# Fitting a nanobody to the TDRD10 RRM domain

The site on the RRM domain of human Tudor domain-containing protein 10 posed a problem of mixed chemistry. Acids, lysines and hydrophobic side chains lay close together across helices and loops, and covering the oily groups risked cutting the charged ones off from water.

Target: TEVYVGNLPLDISKEEILYLLKDFNPLDVHKIQNGCKCFAFVDLGSMQKVTLAIQELNGKLFHKRKLFVNTSKR

Starting nanobody: EVQLVESGGGLVQPGGSLTLSCAASGFTLSPGGVAWYRQAPGKKRELVAGIKSSGAAYYMDSVKGRFTISRDNAKNSVYLQMNSLRAEDTAVYYCATYLFKYSRGKLTAKWLWGQGTLVTVSS

Folding the sequences together gives this model.
């Protein structure tokens, strides 16, 4: 029931990630910043929300970066 | 005071209908999505349906085709039309959303639930 959100801006806050996904009412956000990469695992609480979030957000420009949004492999 | 208030619950026979309302006061719903959850006795709270800020809706499989969610941004409210009700729909229904605020240049987020409204489906 988690979505992976990649290619986030460095130093993005958890609150900004919640706002990015505000239409899906995320239950939890786990942000990881690793060198020059920033990404998050976001628990949306249902696979239907995961599918909808991917459809809406994958490839969308956010701060001049194309977001990578897909099902979580973990 | 910032709050969500559910209303419209009650006792209904199987096959009947109810309309639930979720009204926000002290803040505006329009920037975020709103979701309905329900909790039956002895069970975990589960997602039922949600509606995006655009008005686009999504539904759990158990209610799809029977329930319709809508929003009226002018009334700062969200509605759940429940048709073809079954005994397993008996639960306390809650609406929920995030409240986002900028305070001193910092974005904050608070998860809000309403108090709940009881729906009982019984012969």
């Amino acid at each position: 029931t988690e979505v992976y959100v990649g290619n986030l801006p460095l130093d993005i806050s958890k609150e900004e990630i919640l706002y990015l996904l505000k239409d899906f009412n995320p239950l939890d956000v786990h942000k990881i910043q690793n060198g020059c990469k920033c990404f998050a695992f976001v628990d949306l609480g249902s696979m239907q929300k995961v599918t909808l979030a991917i459809q809406e957000l994958n490839g969308k420009l956010f701060h001049k970066r194309k977001l990578f949004v897909n099902t979580s492999k973990r | 005071e910032v709050q969500l208030v559910e209303s419209g619950g009650g006792l209904v026979q199987p096959g009947g209908s109810l309309t639930l309302s979720c009204a926000a006061s002290g803040f505006t719903l329009s920037p975020g999505g709103v979701a309905w959850y329900r909790q039956a006795p002895g069970k975990k709270r589960e997602l039922v349906a949600g509606i995006k800020s655009s008005g686009a809706a999504y539904y759990m499989d158990s209610v799809k085709g029977r329930f319709t969610i809508s929003r009226d941004n002018a009334k700062n409210s969200v509605y759940l039309q429940m048709n073809s009700l079954r005994a397993e729909d008996t639960a306390v229904y809650y609406c929920a959303t995030y409240l986002f605020k900028y305070s001193r240049g910092k974005l904050t987020a608070k998860w809000l639930w309403g108090q709940g409204t009881l729906v009982t489906v019984s012969s």

All structures and outcomes here were computed from models of the interface, not measured. Numbering is sequential along each chain, without an antibody scheme. Changed residues always belong to the binder, and the residues they touch to the target.

## 1. G32N/K52I/W111R

The binder's Gly32 (CDR1) grazed the target's Lys22 and Asp23, Lys52 (CDR2) met Asp23 and Phe24 and paired with Glu56, and Trp111 (CDR3) rested on Asn25. Predicted affinity increased, and the changes were kept.

Asn32 remained peripheral. Ile52 lost the salt bridge but packed against the target's Asp23, Phe24, Leu52 and Glu56. Arg111 touched Leu27 and hydrogen-bonded to Asn25 and the Pro26 backbone. Either the hydrophobic packing or arginine's hydrogen bonds could explain the gain.

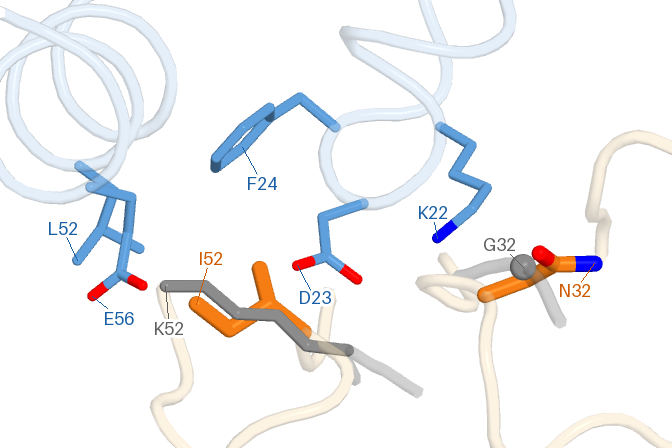
K52I and G32N near target Lys22, Asp23 and Phe24, with old side chains gray, new ones orange and target residues blue. In every panel, a dashed line is a polar contact in that particular model; the discussion ignores those that don't recur across predictions.

## 2. P31E/G33A/Y98L

In CDR1, the Pro31 backbone hydrogen-bonded to Lys22, and that of Gly33 to Lys22 and Asp23. Tyr98 (CDR3) touched Leu18, Asn25 and Pro26, bonding to the proline's backbone. Computed binding went down relative to the best design so far.

Those bonds vanished: Glu31 had no stable partner, Ala33 merely touched Asp23, and Leu98 only Pro26. A loosened grip on the target's loop was a plausible cause.

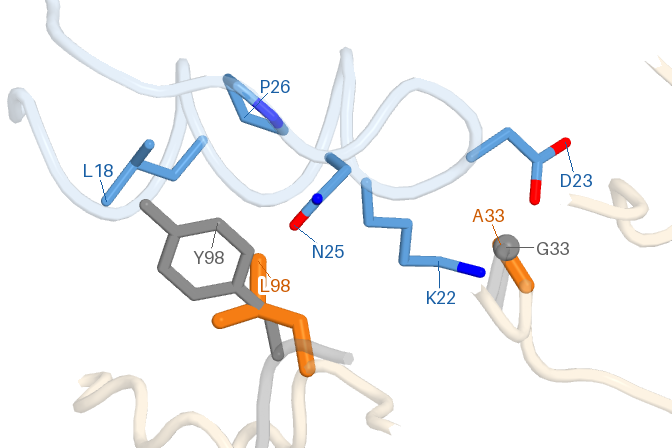
Y98L and G33A beside target Leu18, Asp23 and Pro26.

## 3. A35Y/I51K/I52Y

Ala35 (CDR1) brushed Asn25 and Ile51 (CDR2) brushed Asp23, while Ile52 covered the patch around Phe24. The variant was far less likely to bind, by the model. No reliable complex emerged, so crowding by the tyrosines was only a guess.

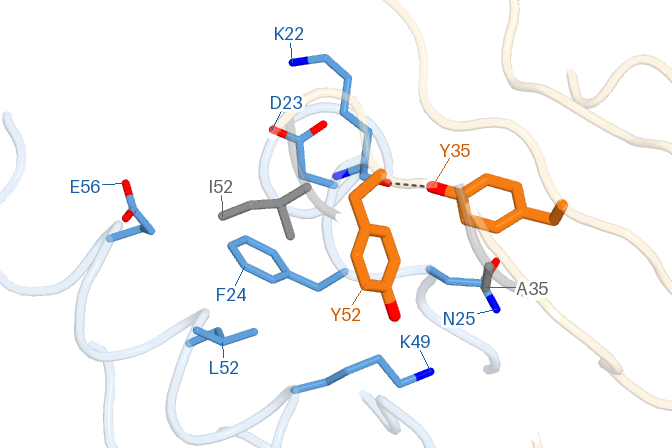
I52Y and A35Y with target Phe24, Asn25 and Leu52.

## 4. I51V/Y58D/Y98L

Ile51 hardly reached Asp23, Tyr58 (CDR2) leaned on Lys49, and Tyr98 still met Leu18, Asn25 and Pro26. The set was predicted to be advantageous and was carried forward.

Asp58 touched Ser46 and formed a salt bridge with Lys49, probably suiting that positive charge better than a ring had. Val51 made no lasting contact. Leu98 kept Leu18 and Pro26, suggesting that tyrosine's hydroxyl was dispensable, and the binder's Gly33 now bonded backbone to backbone with both Lys22 and Asp23.

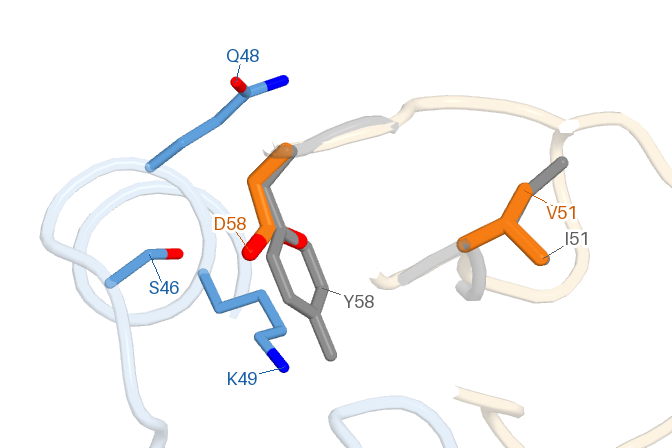
Y58D and I51V near target Ser46, Gln48 and Lys49, with the old binder overlaid on the new pose.

## 5. N32D/A109G/R111Y

Asn32 lay against Lys22, Ala109 (CDR3) skimmed Glu15 and Leu18, and Arg111 engaged Asn25, Pro26 and Leu27. Predicted affinity decreased sharply. The binder could not be placed with confidence, though losing arginine's hydrogen bonds may have contributed.

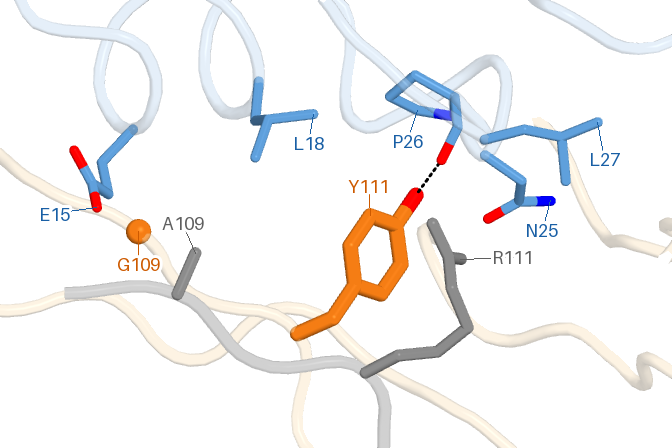
R111Y and A109G with target Glu15, Leu18, Asn25 and Pro26.

## 6. N32E/G33K/R111Y

Asn32 touched Lys22, Gly33 held the backbone of Lys22 and Asp23, and Arg111 bonded to Asn25 and Pro26. The changes were predicted to be very damaging. No dependable pose remained; perhaps lysine could not fit where the backbones met.

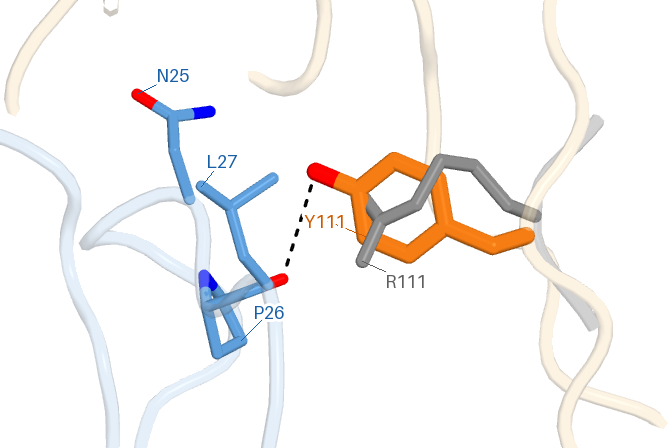
R111Y beside target Asn25, Pro26 and Leu27.

## 7. N32S/T108D/R111F

Asn32 and Arg111 had those same partners, while Thr108 (CDR3) just reached Glu15. By the model, this variant was less likely to bind.

Ser32 and Asp108 made only glancing contacts. Phe111 kept Leu27, but its ring could not donate arginine's hydrogen bonds, suggesting that packing alone served this loop less well.

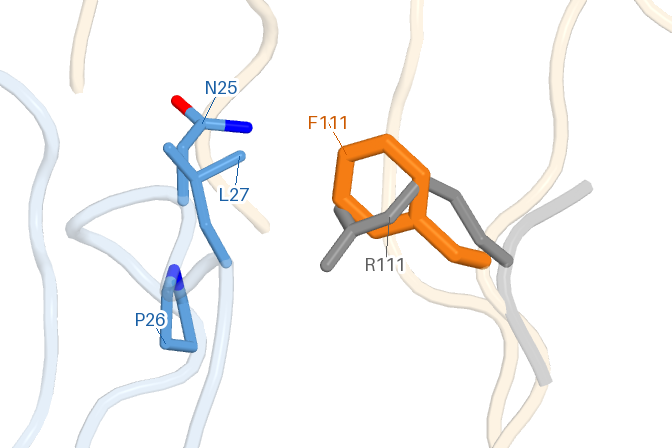
R111F with target Asn25, Pro26 and Leu27.

## 8. V51I/A57L/K101Y

Val51 and Lys101 (CDR3) had no regular partners, and the backbone of Ala57 (CDR2) hydrogen-bonded to Gln48. Computed binding went up, making this the best design so far.

Leu57 packed against Gln48 and Lys49, whose side chains offer nonpolar stems beneath polar tips. Neither Tyr101 nor the restored Ile51 touched the target steadily, so leucine was the likeliest contributor, although it was never tested alone.

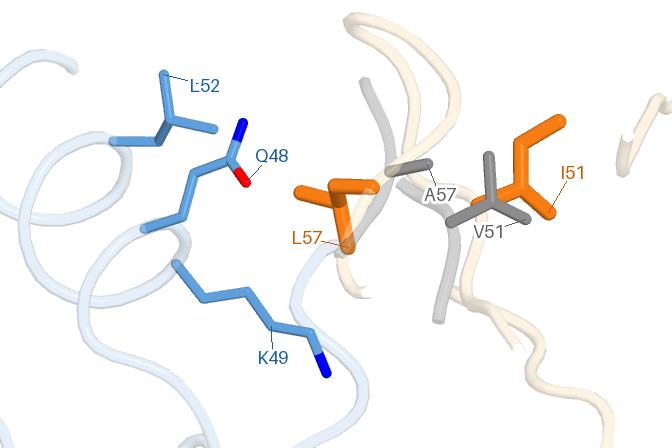
A57L and V51I near target Gln48, Lys49 and Leu52.

## 9. P31E/I52R/R111Q

Pro31 rested on Lys22, Ile52 on Asp23 and Phe24, and Arg111 bonded to Asn25 and Pro26. Predicted affinity decreased.

Arg52 formed salt bridges with Asp23 and Glu56, but Glu31 disengaged and Gln111 touched only Leu27. The binder shifted and its Gly33 lost the backbone bonds, a cost the new charge pairs apparently could not repay.

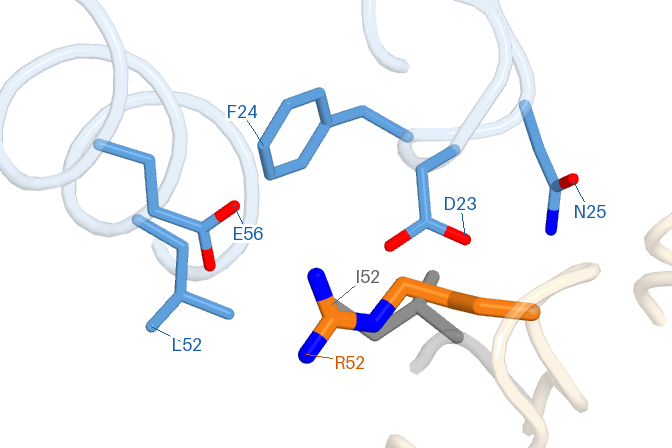
I52R beside target Asp23, Phe24 and Glu56.

## 10. G33S/S53F/T97Q

Gly33 paired with the target's backbone, Ser53 (CDR2) hydrogen-bonded to Asp23 through backbone and side chain, and Thr97 (CDR3) grazed Asn25. The combination was predicted to be damaging.

Phe53 packed against Asp23, Phe24 and Glu56, Ser33 scarcely reached the loop, and Gln97 found no stable partner. Exchanging hydrogen bonds for a ring beside acids was probably a poor trade.

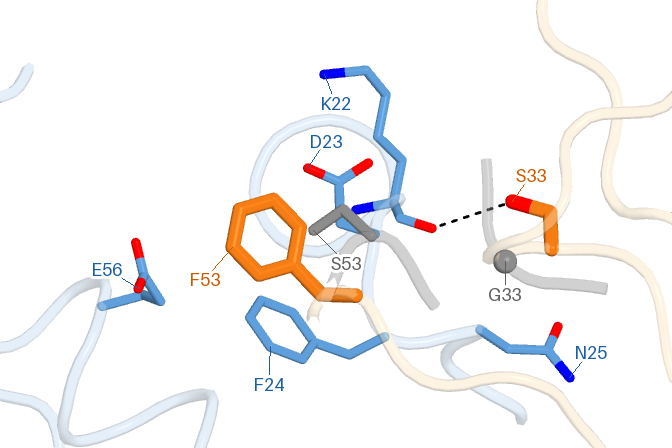
S53F and G33S with target Lys22, Asp23, Phe24 and Glu56.

## 11. N32D/G33H/A109K

Asn32 and Gly33 met the loop at Lys22, while Ala109 lightly touched Glu15 and Leu18. Computed binding went down steeply, leaving no trustworthy pose. Histidine may have blocked the close approach that glycine allowed.

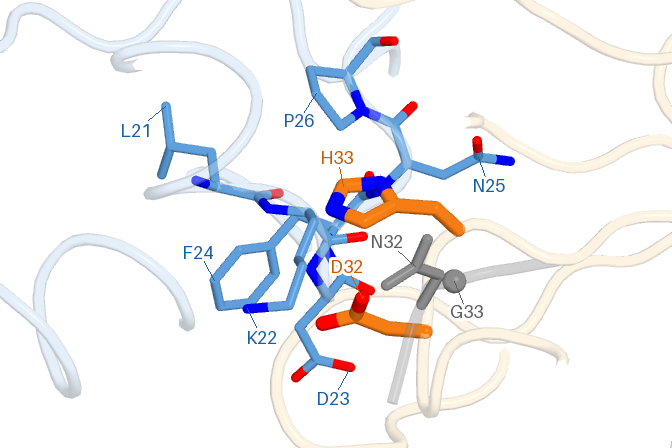
G33H and N32D, overlaid on the earlier pose, near target Lys22 and Asp23.

## 12. G33R/S53H/F100Y

Gly33 and Ser53 both bonded to Asp23, and Phe100 (CDR3) lay across Leu18, Tyr19 and Lys22. The model made binding far less likely and settled on no clear arrangement. Bulk at binder positions 33 and 53 was a plausible cause; the tyrosine's effect could not be separated.

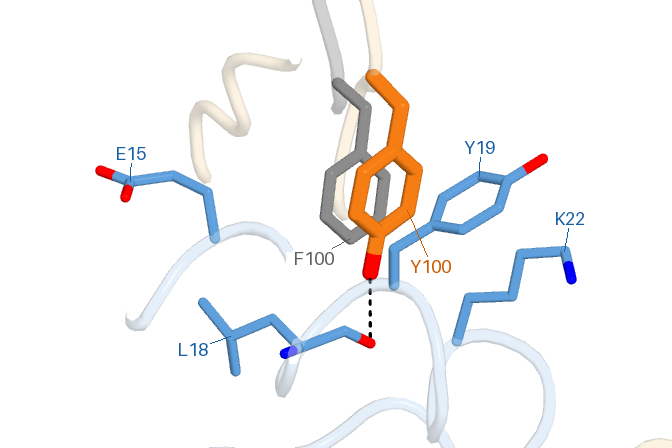
F100Y beside target Leu18, Tyr19 and Lys22.

## 13. D58W/F100Y/L107Q

Asp58 bonded to Ser46 and paired with Lys49. Along the target's helix, Phe100 covered Leu18 and Tyr19, and Leu107 (CDR3) covered Glu15, Glu16 and Tyr19. A large decrease in predicted affinity followed.

In a shifted pose, Trp58 touched only Gly45, Tyr100 lost Leu18, and Gln107 kept only Tyr19, albeit with a hydrogen bond. Losing both the salt bridge and nonpolar packing probably unseated the binder.

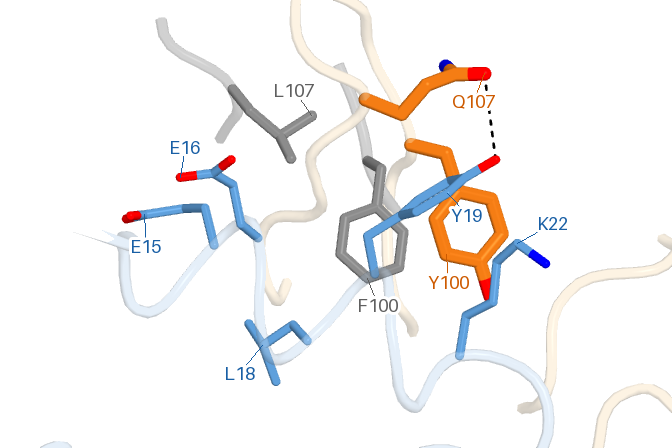
F100Y and L107Q with target Glu15, Glu16, Leu18 and Tyr19.

## 14. V34N/A35Y/L107E

Val34 and Ala35 (CDR1) skimmed Asn25, while Leu107 lay on Glu15, Glu16 and Tyr19. These changes were predicted to be severely damaging. Without a credible pose, repulsion between Glu107 and the target's glutamates remained conjecture.

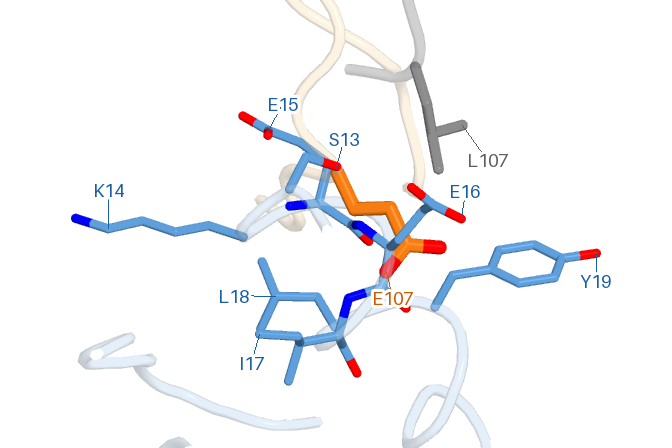
L107E, overlaid on the earlier pose, near target Glu15, Glu16 and Tyr19.

## 15. V34S/S54M/L107N

Val34 brushed Asn25, Ser54 (CDR2) brushed the target's Leu52, and Leu107 sat on its helical patch. Computed binding dropped far below that of the best design so far.

Ser34 stayed marginal, Met54 had no consistent partner, and Asn107 retained only Tyr19. The binder's Gly33 also lost its bond to Lys22, so weaker contact at both helix and loop may have mattered.

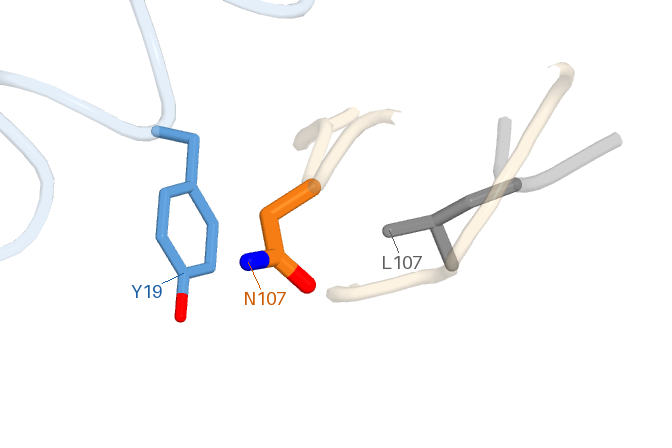
L107N beside target Tyr19, with the old binder overlaid on the new pose.

## 16. N32D/A35D/I52H

Asn32 touched Lys22, Ala35 grazed Asn25, and Ile52 covered Asp23 and Phe24. Predicted affinity decreased greatly.

Asp35 gained a hydrogen bond to Asn25 and a salt bridge with Lys49, and His52 met the target's Phe24 and Leu52. However, the binder's Pro31, Asp32 and Gly33 all loosened from Lys22, which may have outweighed those gains.

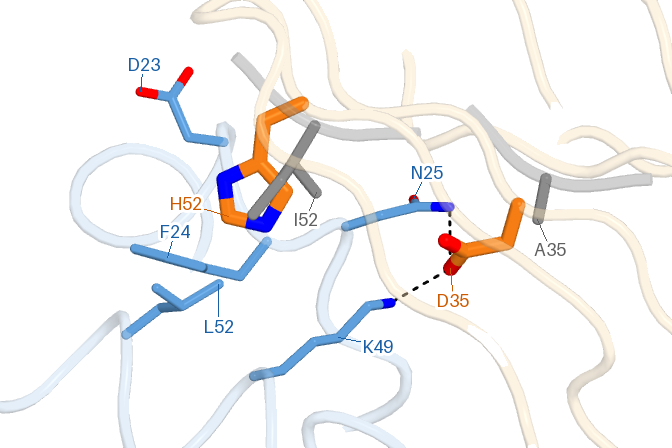
I52H and A35D with target Phe24, Asn25 and Lys49.

## 17. I52F/D58Y/T108S

Ile52 rested on Asp23 and Phe24, Asp58 held Ser46 and Lys49, and Thr108 skimmed Glu15. Binding became much less likely, by the model.

Phe52 additionally reached the target's Lys49 and Leu52, Tyr58 touched only Gln48, and Ser108 stayed peripheral. Broader packing apparently did not offset the missing salt bridge and CDR1's lost contacts with Lys22.

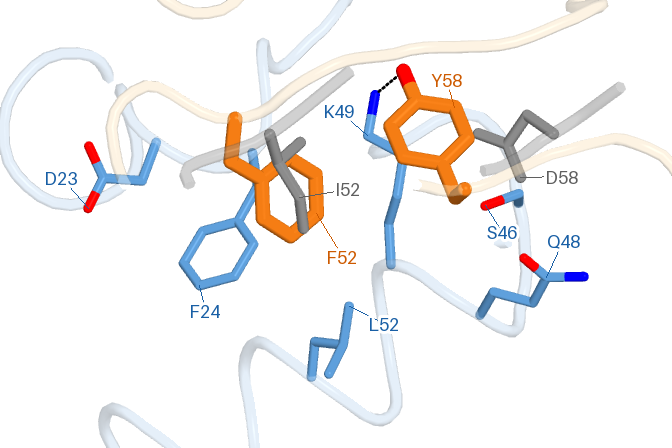
I52F and D58Y near target Phe24, Gln48 and Lys49.

## 18. G33K/F100L/L107I

Gly33 bonded to Lys22 and Asp23, while Phe100 and Leu107 shared the helix around Tyr19. Computed binding went down heavily, with no convincing complex to inspect. This fitted a need for glycine at binder position 33, although the CDR3 changes could also have hurt.

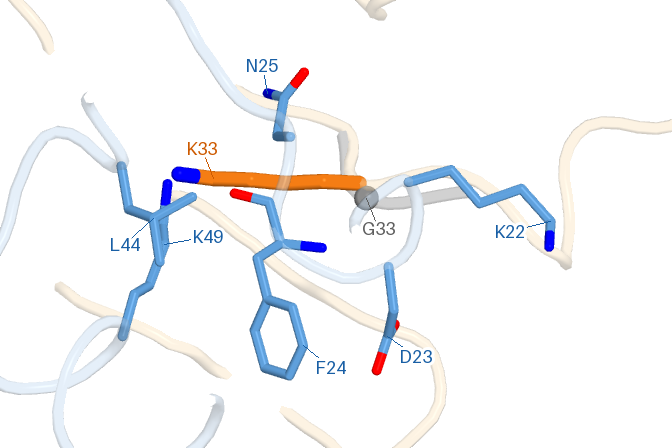
G33K, overlaid on the earlier pose, near target Lys22, Asp23 and Phe24.

## What the predictions favor

The best design came from trial 8: EVQLVESGGGLVQPGGSLTLSCAASGFTLSPNGVAWYRQAPGKKRELVAGIISSGALDYMDSVKGRFTISRDNAKNSVYLQMNSLRAEDTAVYYCATLLFYYSRGKLTAKRLWGQGTLVTVSS

It carried G32N/K52I/A57L/Y58D/Y98L/K101Y/W111R, had a confidently modelled interface, and was predicted to be far more likely to bind than the start.

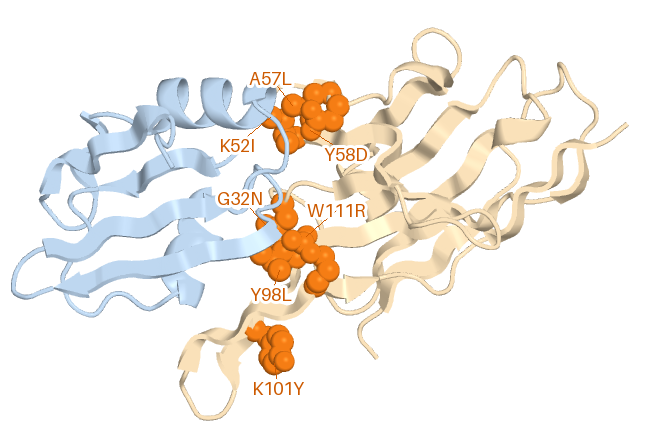
The final complex, with the target pale blue, the binder pale orange and side chains that differ from the start as orange spheres.

At the target's central loop, the predictions favored hydrogen bonds: from the binder's Gly33 to the backbone of Lys22 and Asp23, from Ser53 to Asp23, and from Arg111 to Asn25 and Pro26. The binder's Pro31 and Asn32 added packing against Lys22, and its small, acidic Asp58 answered Lys49.

Elsewhere they favored hydrophobic binder side chains: Ile52 against Phe24, Leu57 against Gln48 and Lys49, Leu98 against Leu18 and Pro26, and Phe100 and Leu107 around Tyr19.

Because changes came in groups, individual preferences remain inferences. The predictions argued against replacing the binder's Gly33, and against acids at 31 or 32, aromatic rings at 52, 53, 58 or 111, and polar residues at 107. Above all, they disfavored new contacts gained at the expense of the backbone pairing between CDR1 and the target's loop.